Computed Effects of Successive Mutations in a Nanobody Against a Microbacterium Cupin Domain-Containing Protein

The target is a cupin domain-containing protein from Microbacterium, and the binder is a nanobody; residues are numbered sequentially along each chain.

Target sequence: MSALDAGSGLDAGAGSGVDAVAVASAGPDAGSGADAGAGSDAGSGIDAGSGIDARAVDLPHEALPAATVVSGSPTAALLPLATVGDTEVGIWEMTPGTASDTEADEVFVVLSGRAVIEFVSPPLPPLEVGPGSLVRLAEGMQTVWTVTETLRKVYVA

Starting binder sequence: QVQLQESGGGLVQAGGSLRLSCTASGRTSSYNLVGWFRQAPGKDREFVAAISRVVDNTDNAGSVKGRFTISRDNAKNTVYLQMNSLKPEDTAVYYCAAQRKSFTSSVSSYSYWGQGTQVTVSS

Computed backbone of the complex, before any changes:
Amino acid sequence: MSALDAGSGLDAGAGSGVDAVAVASAGPDAGSGADAGAGSDAGSGIDAGSGIDARAVDLPHEALPAATVVSGSPTAALLPLATVGDTEVGIWEMTPGTASDTEADEVFVVLSGRAVIEFVSPPLPPLEVGPGSLVRLAEGMQTVWTVTETLRKVYVA
Amino acid sequence: QVQLQESGGGLVQAGGSLRLSCTASGRTSSYNLVGWFRQAPGKDREFVAAISRVVDNTDNAGSVKGRFTISRDNAKNTVYLQMNSLKPEDTAVYYCAAQRKSFTSSVSSYSYWGQGTQVTVSS
């Protein structure tokens, strides 16, 4: 599950990834979709000196693309919150189901939920994750995530 | 960056076949999903098919199911679209795109795009 695309790929369209869609939302209010656009703007993430309850913020879920889904009907959400130096910090969440991904260079900590990460390339033993799991992923790792309880993670990428 | 180059477009008679190729270069390890989209004159770009680099899963738009097959050769960083039983309605510029995010199949979720290749199906 790549967290790096959030900054450049939020609603990025055809060849226009740098298009005005860079106004992608970063606020906590993405739960109602159509109404929440401005309230969850990416440019208004966490200002220095401020904080949020990462466990409680509403996230803008969308169905995962069918070609990535192995089983179930999982959805995922990505909410970029801050840039620290050259890294992005944000929240990612996936509902139960099994889906493939190609990973970014990142570290994440799980806030809630449960999943098993299978490593297809390079092949590594499966990794069970739950609240408190701190995980390092390298760019280009090919993975399959099986989420059994909606998993919310804070990522740094 | 990932760069995508389409090839294989051209003119074909209705009922015929074409195979499009999309070859990726650059940071080819940075994406999971490759899709084909098409845009006919005066219409919005629409989803055609997508394939995962990781699992053996594909997705085809309803309008092309049974006629188009997407496949891949990861060793060549290439995705193919085999287009059979072509109809004049398939005439469009075909674009290859790669998705960095694991979001929807919508056009807005693809970050990398090729320049397009014209397919013209004559009756």

Both the structures and the effects described here are computational predictions, scored at the binding interface, not measurements.

Mutant 1. R27->S and F103->S are introduced together into the starting sequence. In CDR1, R27 forms a salt bridge with target E139; in CDR3, F103 lies against target A77 and L78. Predicted binding is improved, and this mutant becomes the parent sequence. S27 has no steady target contact, so the salt bridge is gone. S103 settles against target Y155 and hydrogen-bonds to it through its backbone, while binder N32 shifts its hydrogen bonds from target S100 to target T102. The small serine may let CDR3 sit closer to Y155 than the bulky phenylalanine does, although the pose shifts and the two mutations are not separated.

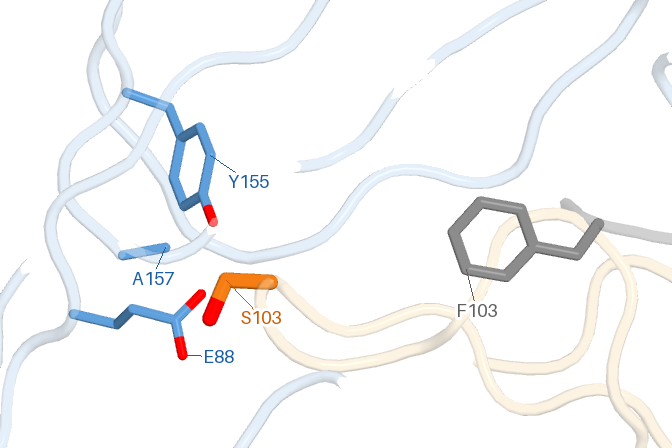
F103->S in the binder near target residues E88, Y155 and A157, with the old side chain gray, the new one orange and the target residues blue. Here and below, any dashes link polar atoms that lie close in one sampled model; only those that persist from model to model count as bonds in the text.

Mutant 2. Two CDR3 mutations, K101->G and T104->S, are combined. K101 forms a salt bridge with target D101 and also lies against target T102; T104 makes only slight contact with target L78 and E88. The modelled interaction gets much weaker, and the parent sequence is retained. G101 merely grazes target T68 and D101, while S104 gains a hydrogen bond to target E62. Loss of the lysine's charge pairing is a plausible cost, but the binder adopts a different pose, which clouds the comparison.

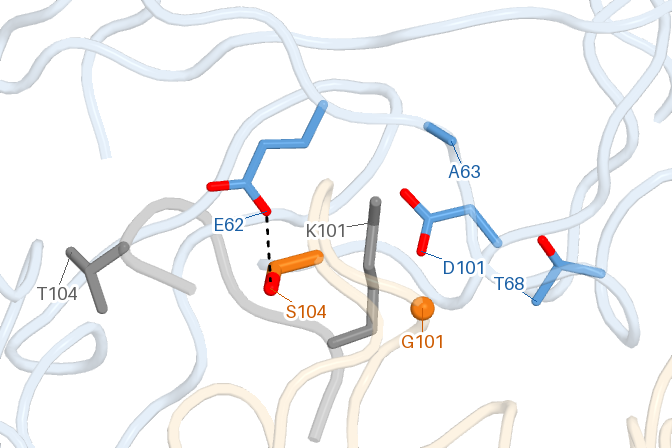
K101->G and T104->S in the binder, with target residues E62, A63, T68 and D101.

Mutant 3. This mutant carries S103->F, S105->A and V107->R, all in CDR3. S103 contacts target Y155, partly through a backbone hydrogen bond; S105 touches target L78 lightly; V107 lies against target E62, L64 and A76. Predicted binding is reduced, so the parent sequence stands. F103 now rests on target V18 and no longer reaches Y155, A105 only brushes target A63, and R107 finds no steady partner. Binder K101 also loses its salt bridge with target D101. A large, greasy side chain at 103 probably cannot replace the serine's polar contact, though three mutations share the result.

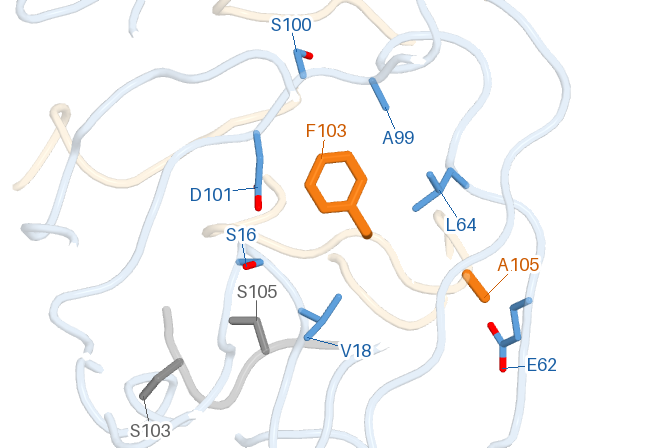
S103->F and S105->A in the binder, with target residues S16, V18, E62, L64, A99, S100 and D101.

Mutant 4. S102->G, T104->S and V107->R are made together in CDR3. S102 has no steady target contact, T104 lightly touches target L78 and E88, and V107 covers target E62, L64 and A76. The combination is predicted to impair binding severely and is not carried forward. G102 grazes target L78 and T102, and S104 gains a hydrogen bond to target W92, but R107 again lacks a steady contact. The uncovered patch around L64 and A76 may account for part of the loss; the separate contributions remain unknown.

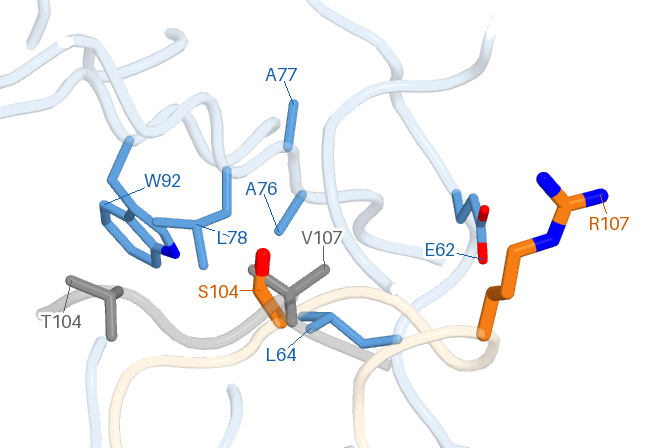
V107->R and T104->S in the binder, with target residues E62, L64, A76, A77, L78 and W92.

Mutant 5. S27->R restores the original CDR1 arginine, and K101->G accompanies it in CDR3. In the parent sequence S27 has no steady target contact, whereas K101 pairs with target D101 and lies against target T102. Predicted binding is strongly reduced, and the parent sequence is kept. The model does not settle on a trustworthy binding arrangement, so no new contacts can be assigned and the contacts cannot explain the result.

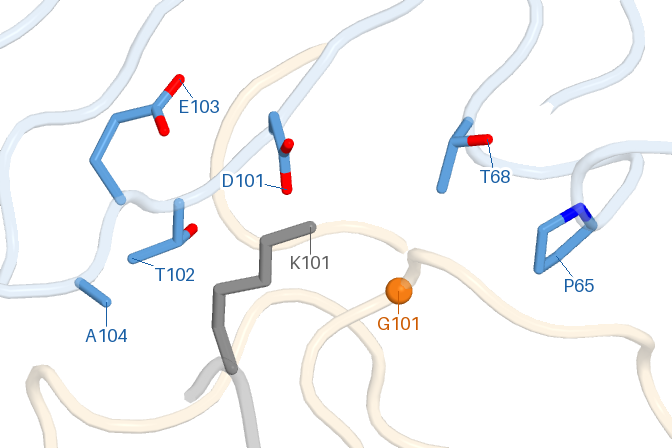
K101->G in the binder, with target residues P65, T68, D101, T102, E103 and A104.

Mutant 6. S52->A in CDR2 is paired with S105->A in CDR3. S52 hydrogen-bonds to target S100, and S105 makes slight contact with target L78. The modelled interaction gets stronger, and this mutant becomes the new parent sequence. A52 gives up the hydrogen bond but lies against target A67 and T68, while A105 contacts target V21. Binder L33 loses its own contacts with A67 and T68 as the pose shifts. Alanine's small nonpolar side chain plausibly suits the surface at A67, but the gain belongs to the pair.

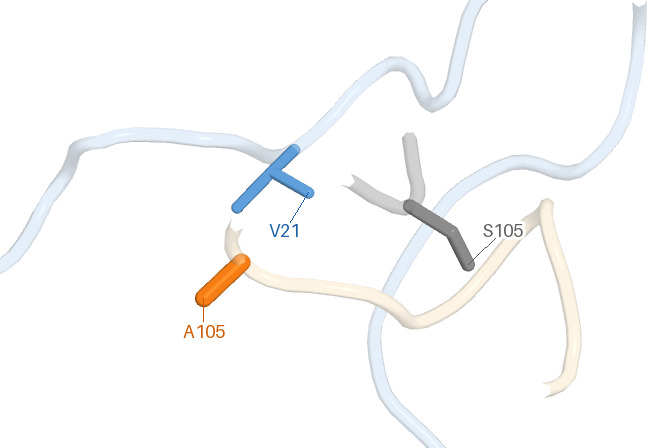
S105->A in the binder, with target residue V21.

Mutant 7. S27->R is tried again, now with S102->G. S27 has no steady target contact, and S102 lightly touches target A12, G13, A104 and E139. Binding is predicted to be far weaker, and the parent sequence remains in place. R27 does recover a salt bridge with target E139, while G102 only grazes target P65. The pose is different, so the cause cannot be pinned to either mutation; evidently, the regained charge pair is not enough to compensate.

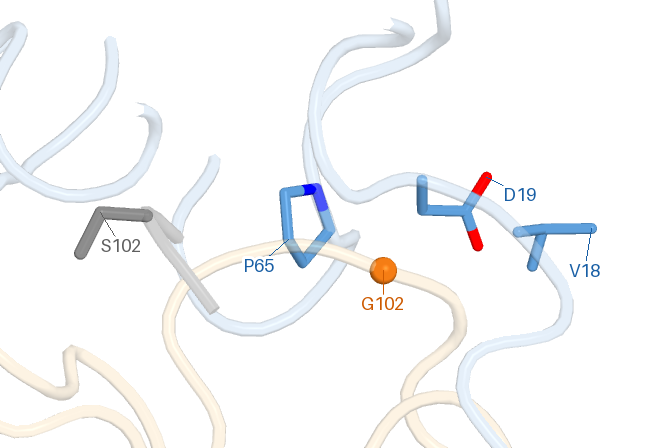
S102->G in the binder, with target residues V18, D19 and P65.

Mutant 8. K101->G, S102->G and V107->R are combined in CDR3. K101 forms a salt bridge with target D101, a backbone-to-backbone hydrogen bond with target A14, and contacts with A14 and G15. S102 has only light contacts with target A12, G13, A104 and E139. V107 lies against target E62, L64, A76 and A77, with a backbone hydrogen bond to E62. Predicted binding is improved, and the mutant becomes the parent sequence. G101 barely meets target D101 and T102, but the backbone of G102 hydrogen-bonds to both. R107 now covers E62, L64 and A76. Elsewhere, binder S29 bonds to target E139, and S103 to target E106 and K153. Glycine's flexibility may allow this closer backbone fit, but only the three mutations together are shown to help.

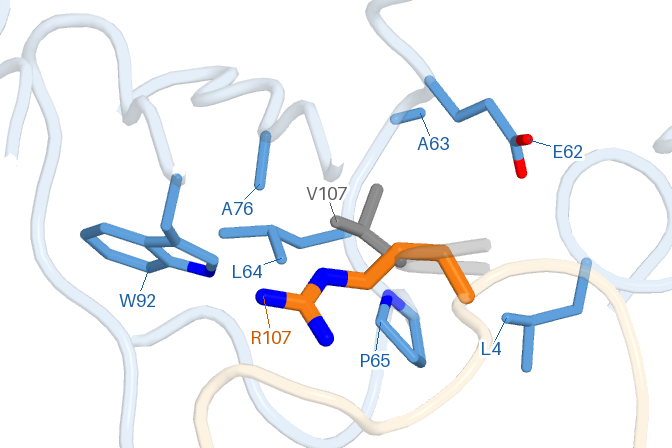
V107->R in the binder, with target residues L4, E62, A63, L64, P65, A76 and W92.

Mutant 9. G102->Y and S109->Q are introduced in and near the end of CDR3. G102 makes backbone hydrogen bonds to target D101 and T102; S109 just touches target L10. Predicted binding is reduced, and the parent sequence is unchanged. Y102 lies against target L64, P65 and D101, with backbone hydrogen bonds to W92 and D101, and Q109 reaches target V23. In exchange, binder S103 loses target K153 and Y155, and T104 loses target E88. Tyrosine's bulk may disturb these neighbors, although Q109 could contribute.

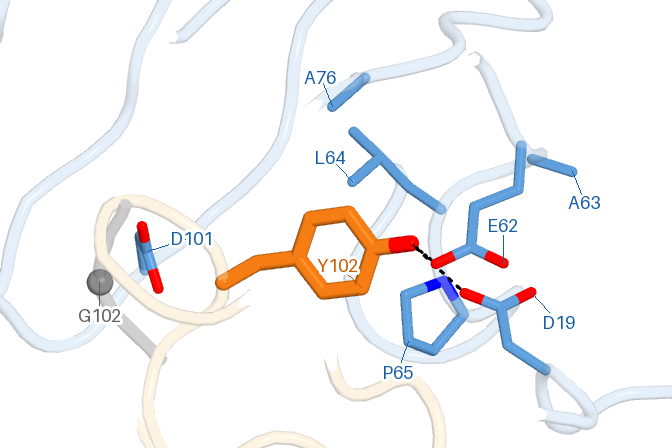
G102->Y in the binder, with target residues D19, E62, A63, L64, P65, A76 and D101.

Mutant 10. A52->S, G102->S and R107->V all return to earlier residues. A52 contacts target T68, G102 bonds through its backbone to target D101 and T102, and R107 covers target E62, L64 and A76. The modelled interaction becomes much weaker, leaving the parent sequence as it was. S52 only grazes target A67 and S100; S102 bonds to D101 through both backbone and side chain; V107 has no steady contact. Binder S103 also loses its hydrogen bonds to target E106 and K153, while T104 gains one to E62. Loss of the long arginine's coverage is a likely contributor, not an isolated cause.

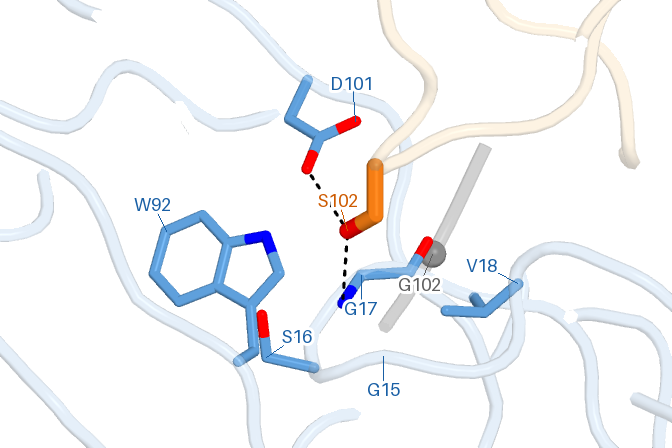
G102->S in the binder, with target residues G15, S16, G17, V18, W92 and D101.

Mutant 11. Y31->H in CDR1 joins S108->A and Y110->H in CDR3. Y31 hydrogen-bonds to target T102 through its backbone, S108 touches target E62 slightly, and Y110 has no steady target contact. This mutant is predicted to bind less well and is set aside. H31 keeps the backbone bond, A108 moves against target D5, and H110 remains without a partner. Farther away, binder S29 loses target E139, S103 loses Y155 and T104 loses E88. These losses fit a weaker interface, but the contacts do not show which mutation causes them.

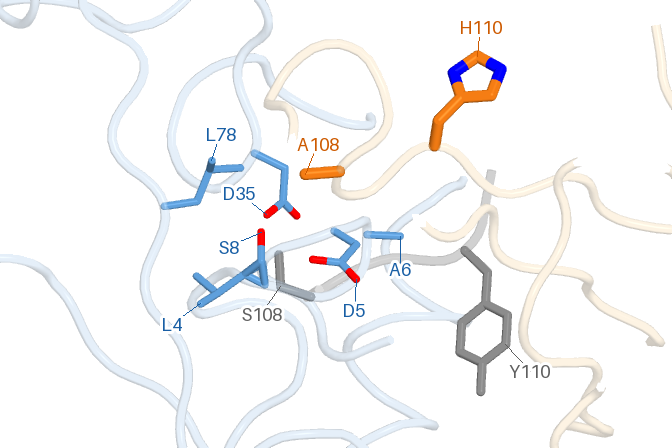
S108->A and Y110->H in the binder, with target residues L4, D5, A6, S8, D35 and L78.

Mutant 12. Two CDR2 mutations, I51->V and R53->Y, are tested. I51 lightly touches target A67, and R53 lightly touches target T102 and Q142. Predicted binding is reduced; the parent sequence is retained. V51 and Y53 keep the same slight contacts, so the mutated positions themselves offer no explanation. The pose shift does cost binder S29 its hydrogen bond to target E139 and N32 its side-chain bond to target T102, which may matter.

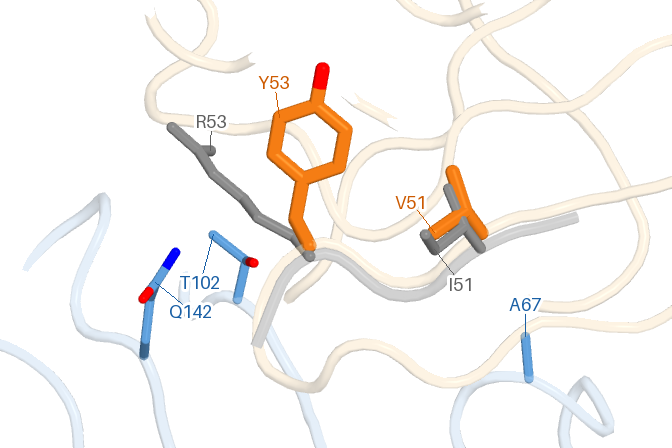
R53->Y and I51->V in the binder, with target residues A67, T102 and Q142.

Mutant 13. S29->T in CDR1 is combined with G102->I in CDR3. S29 hydrogen-bonds to target E139, and G102 bonds through its backbone to target D101 and T102. The mutations are predicted to impair binding, and neither is carried forward. T29 only grazes target T102, E139 and G140. I102 lies against target L64 and D101, with backbone bonds to W92 and D101. Binder S103 turns to target D101, losing E106 and K153. Isoleucine's bulk may force that exchange, but the loss at position 29 is a rival explanation.

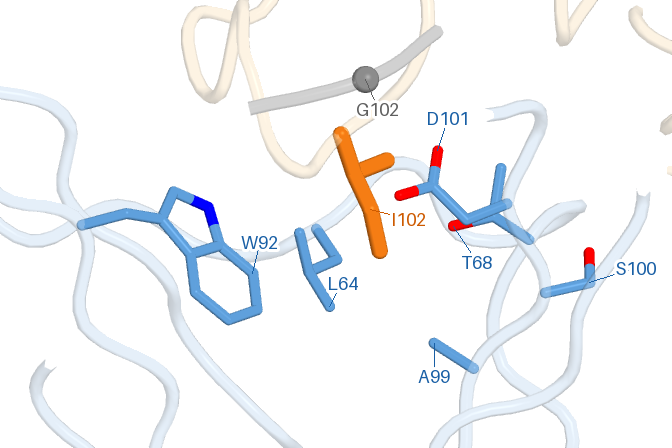
G102->I in the binder, with target residues L64, T68, W92, A99, S100 and D101.

Mutant 14. D59->V in CDR2 accompanies S103->I and A105->W in CDR3. D59 lies against target A66; S103 contacts target W92 and Y155 and hydrogen-bonds to E106 and K153; A105 slightly touches target L78. Predicted binding is strongly reduced, and the parent sequence stays. V59 contacts target A66 and A67, I103 contacts A104, Y155 and A157, and W105 reaches L64. Isoleucine cannot form the serine's side-chain hydrogen bonds, a probable part of the penalty, though three mutations are involved.

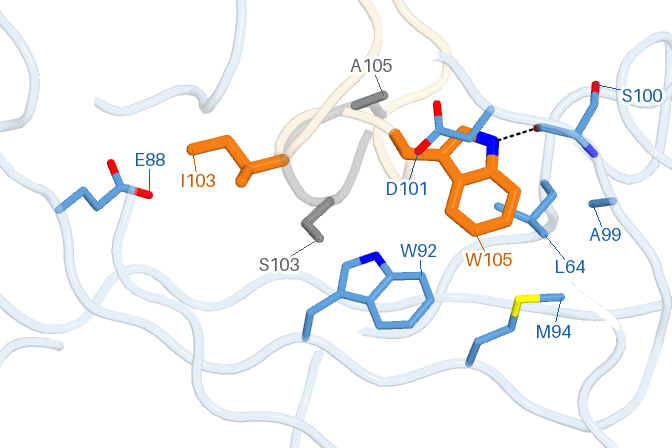
S103->I and A105->W in the binder, with target residues L64, E88, W92, M94, A99, S100 and D101.

Mutant 15. A52->S and V54->S in CDR2 are joined by S108->G in CDR3. A52 contacts target T68, V54 lies against target S100, V120 and Q142, and S108 grazes target E62. The modelled interaction gets far weaker, so the parent sequence is kept. S52 gains a hydrogen bond to target S100, but S54 retains only Q142, and G108 just touches P65. Serine at 54 is smaller and more polar than valine, which may leave V120 poorly covered.

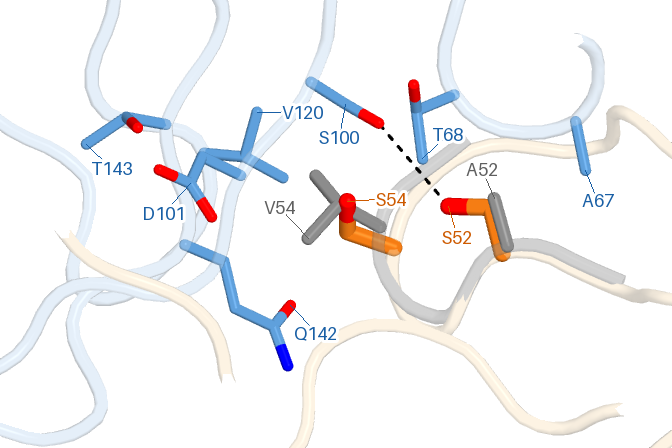
V54->S and A52->S in the binder, with target residues A67, T68, S100, D101, V120, Q142 and T143.

Mutant 16. N32->Q in CDR1, V54->H in CDR2 and S103->L in CDR3 are made together. N32 hydrogen-bonds to target D101 and T102, V54 lies against target S100, V120 and Q142, and S103 bonds to target E106 and K153 beside W92 and Y155. Binding is predicted to fall sharply, and the parent sequence is not replaced. Q32 only grazes its surroundings, and L103 keeps Y155 alone. H54 holds its former contacts and adds hydrogen bonds to the backbones of D101 and T143. Those additions do not offset the rest; losing polar bonds at 32 and 103 is a reasonable explanation.

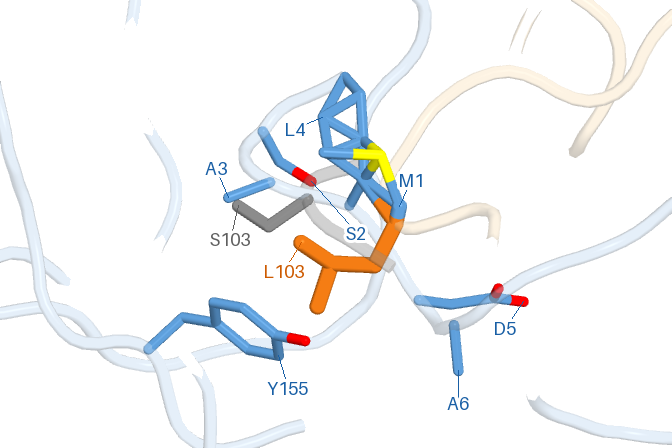
S103->L in the binder, with target residues M1, S2, A3, L4, D5, A6 and Y155.

The best design is therefore mutant 8, which carries R27->S, S52->A, K101->G, S102->G, F103->S, S105->A and V107->R, and is predicted to bind far better than the starting sequence.

Final binder sequence: QVQLQESGGGLVQAGGSLRLSCTASGSTSSYNLVGWFRQAPGKDREFVAAIARVVDNTDNAGSVKGRFTISRDNAKNTVYLQMNSLKPEDTAVYYCAAQRGGSTASRSSYSYWGQGTQVTVSS

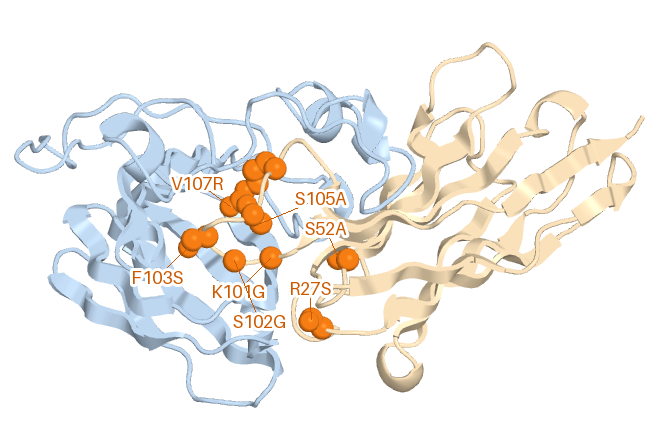
The whole final complex, with the target pale blue, the binder pale orange and the side chains that differ from the start shown as orange spheres.

For this target, the predictions favor a compact, polar CDR3 tip. Position 103 favors serine, which reaches E106 and K153 between W92 and Y155; phenylalanine, isoleucine and leucine all accompany weaker predictions. Position 102 favors glycine, whose backbone meets D101 and T102, but only alongside G101 and R107: S102->G fails in two other combinations. R107 likewise helps only in that setting, where it covers E62, L64 and A76. In CDR2, a small alanine at 52 and a valine at 54 are favored, the latter against S100, V120 and Q142. In CDR1, N32 supplies side-chain hydrogen bonds to D101 and T102, and S29 one to E139. Arginine at 27 is best avoided, even though it can pair with E139. Because every mutant combines mutations, these preferences describe combinations more securely than single residues.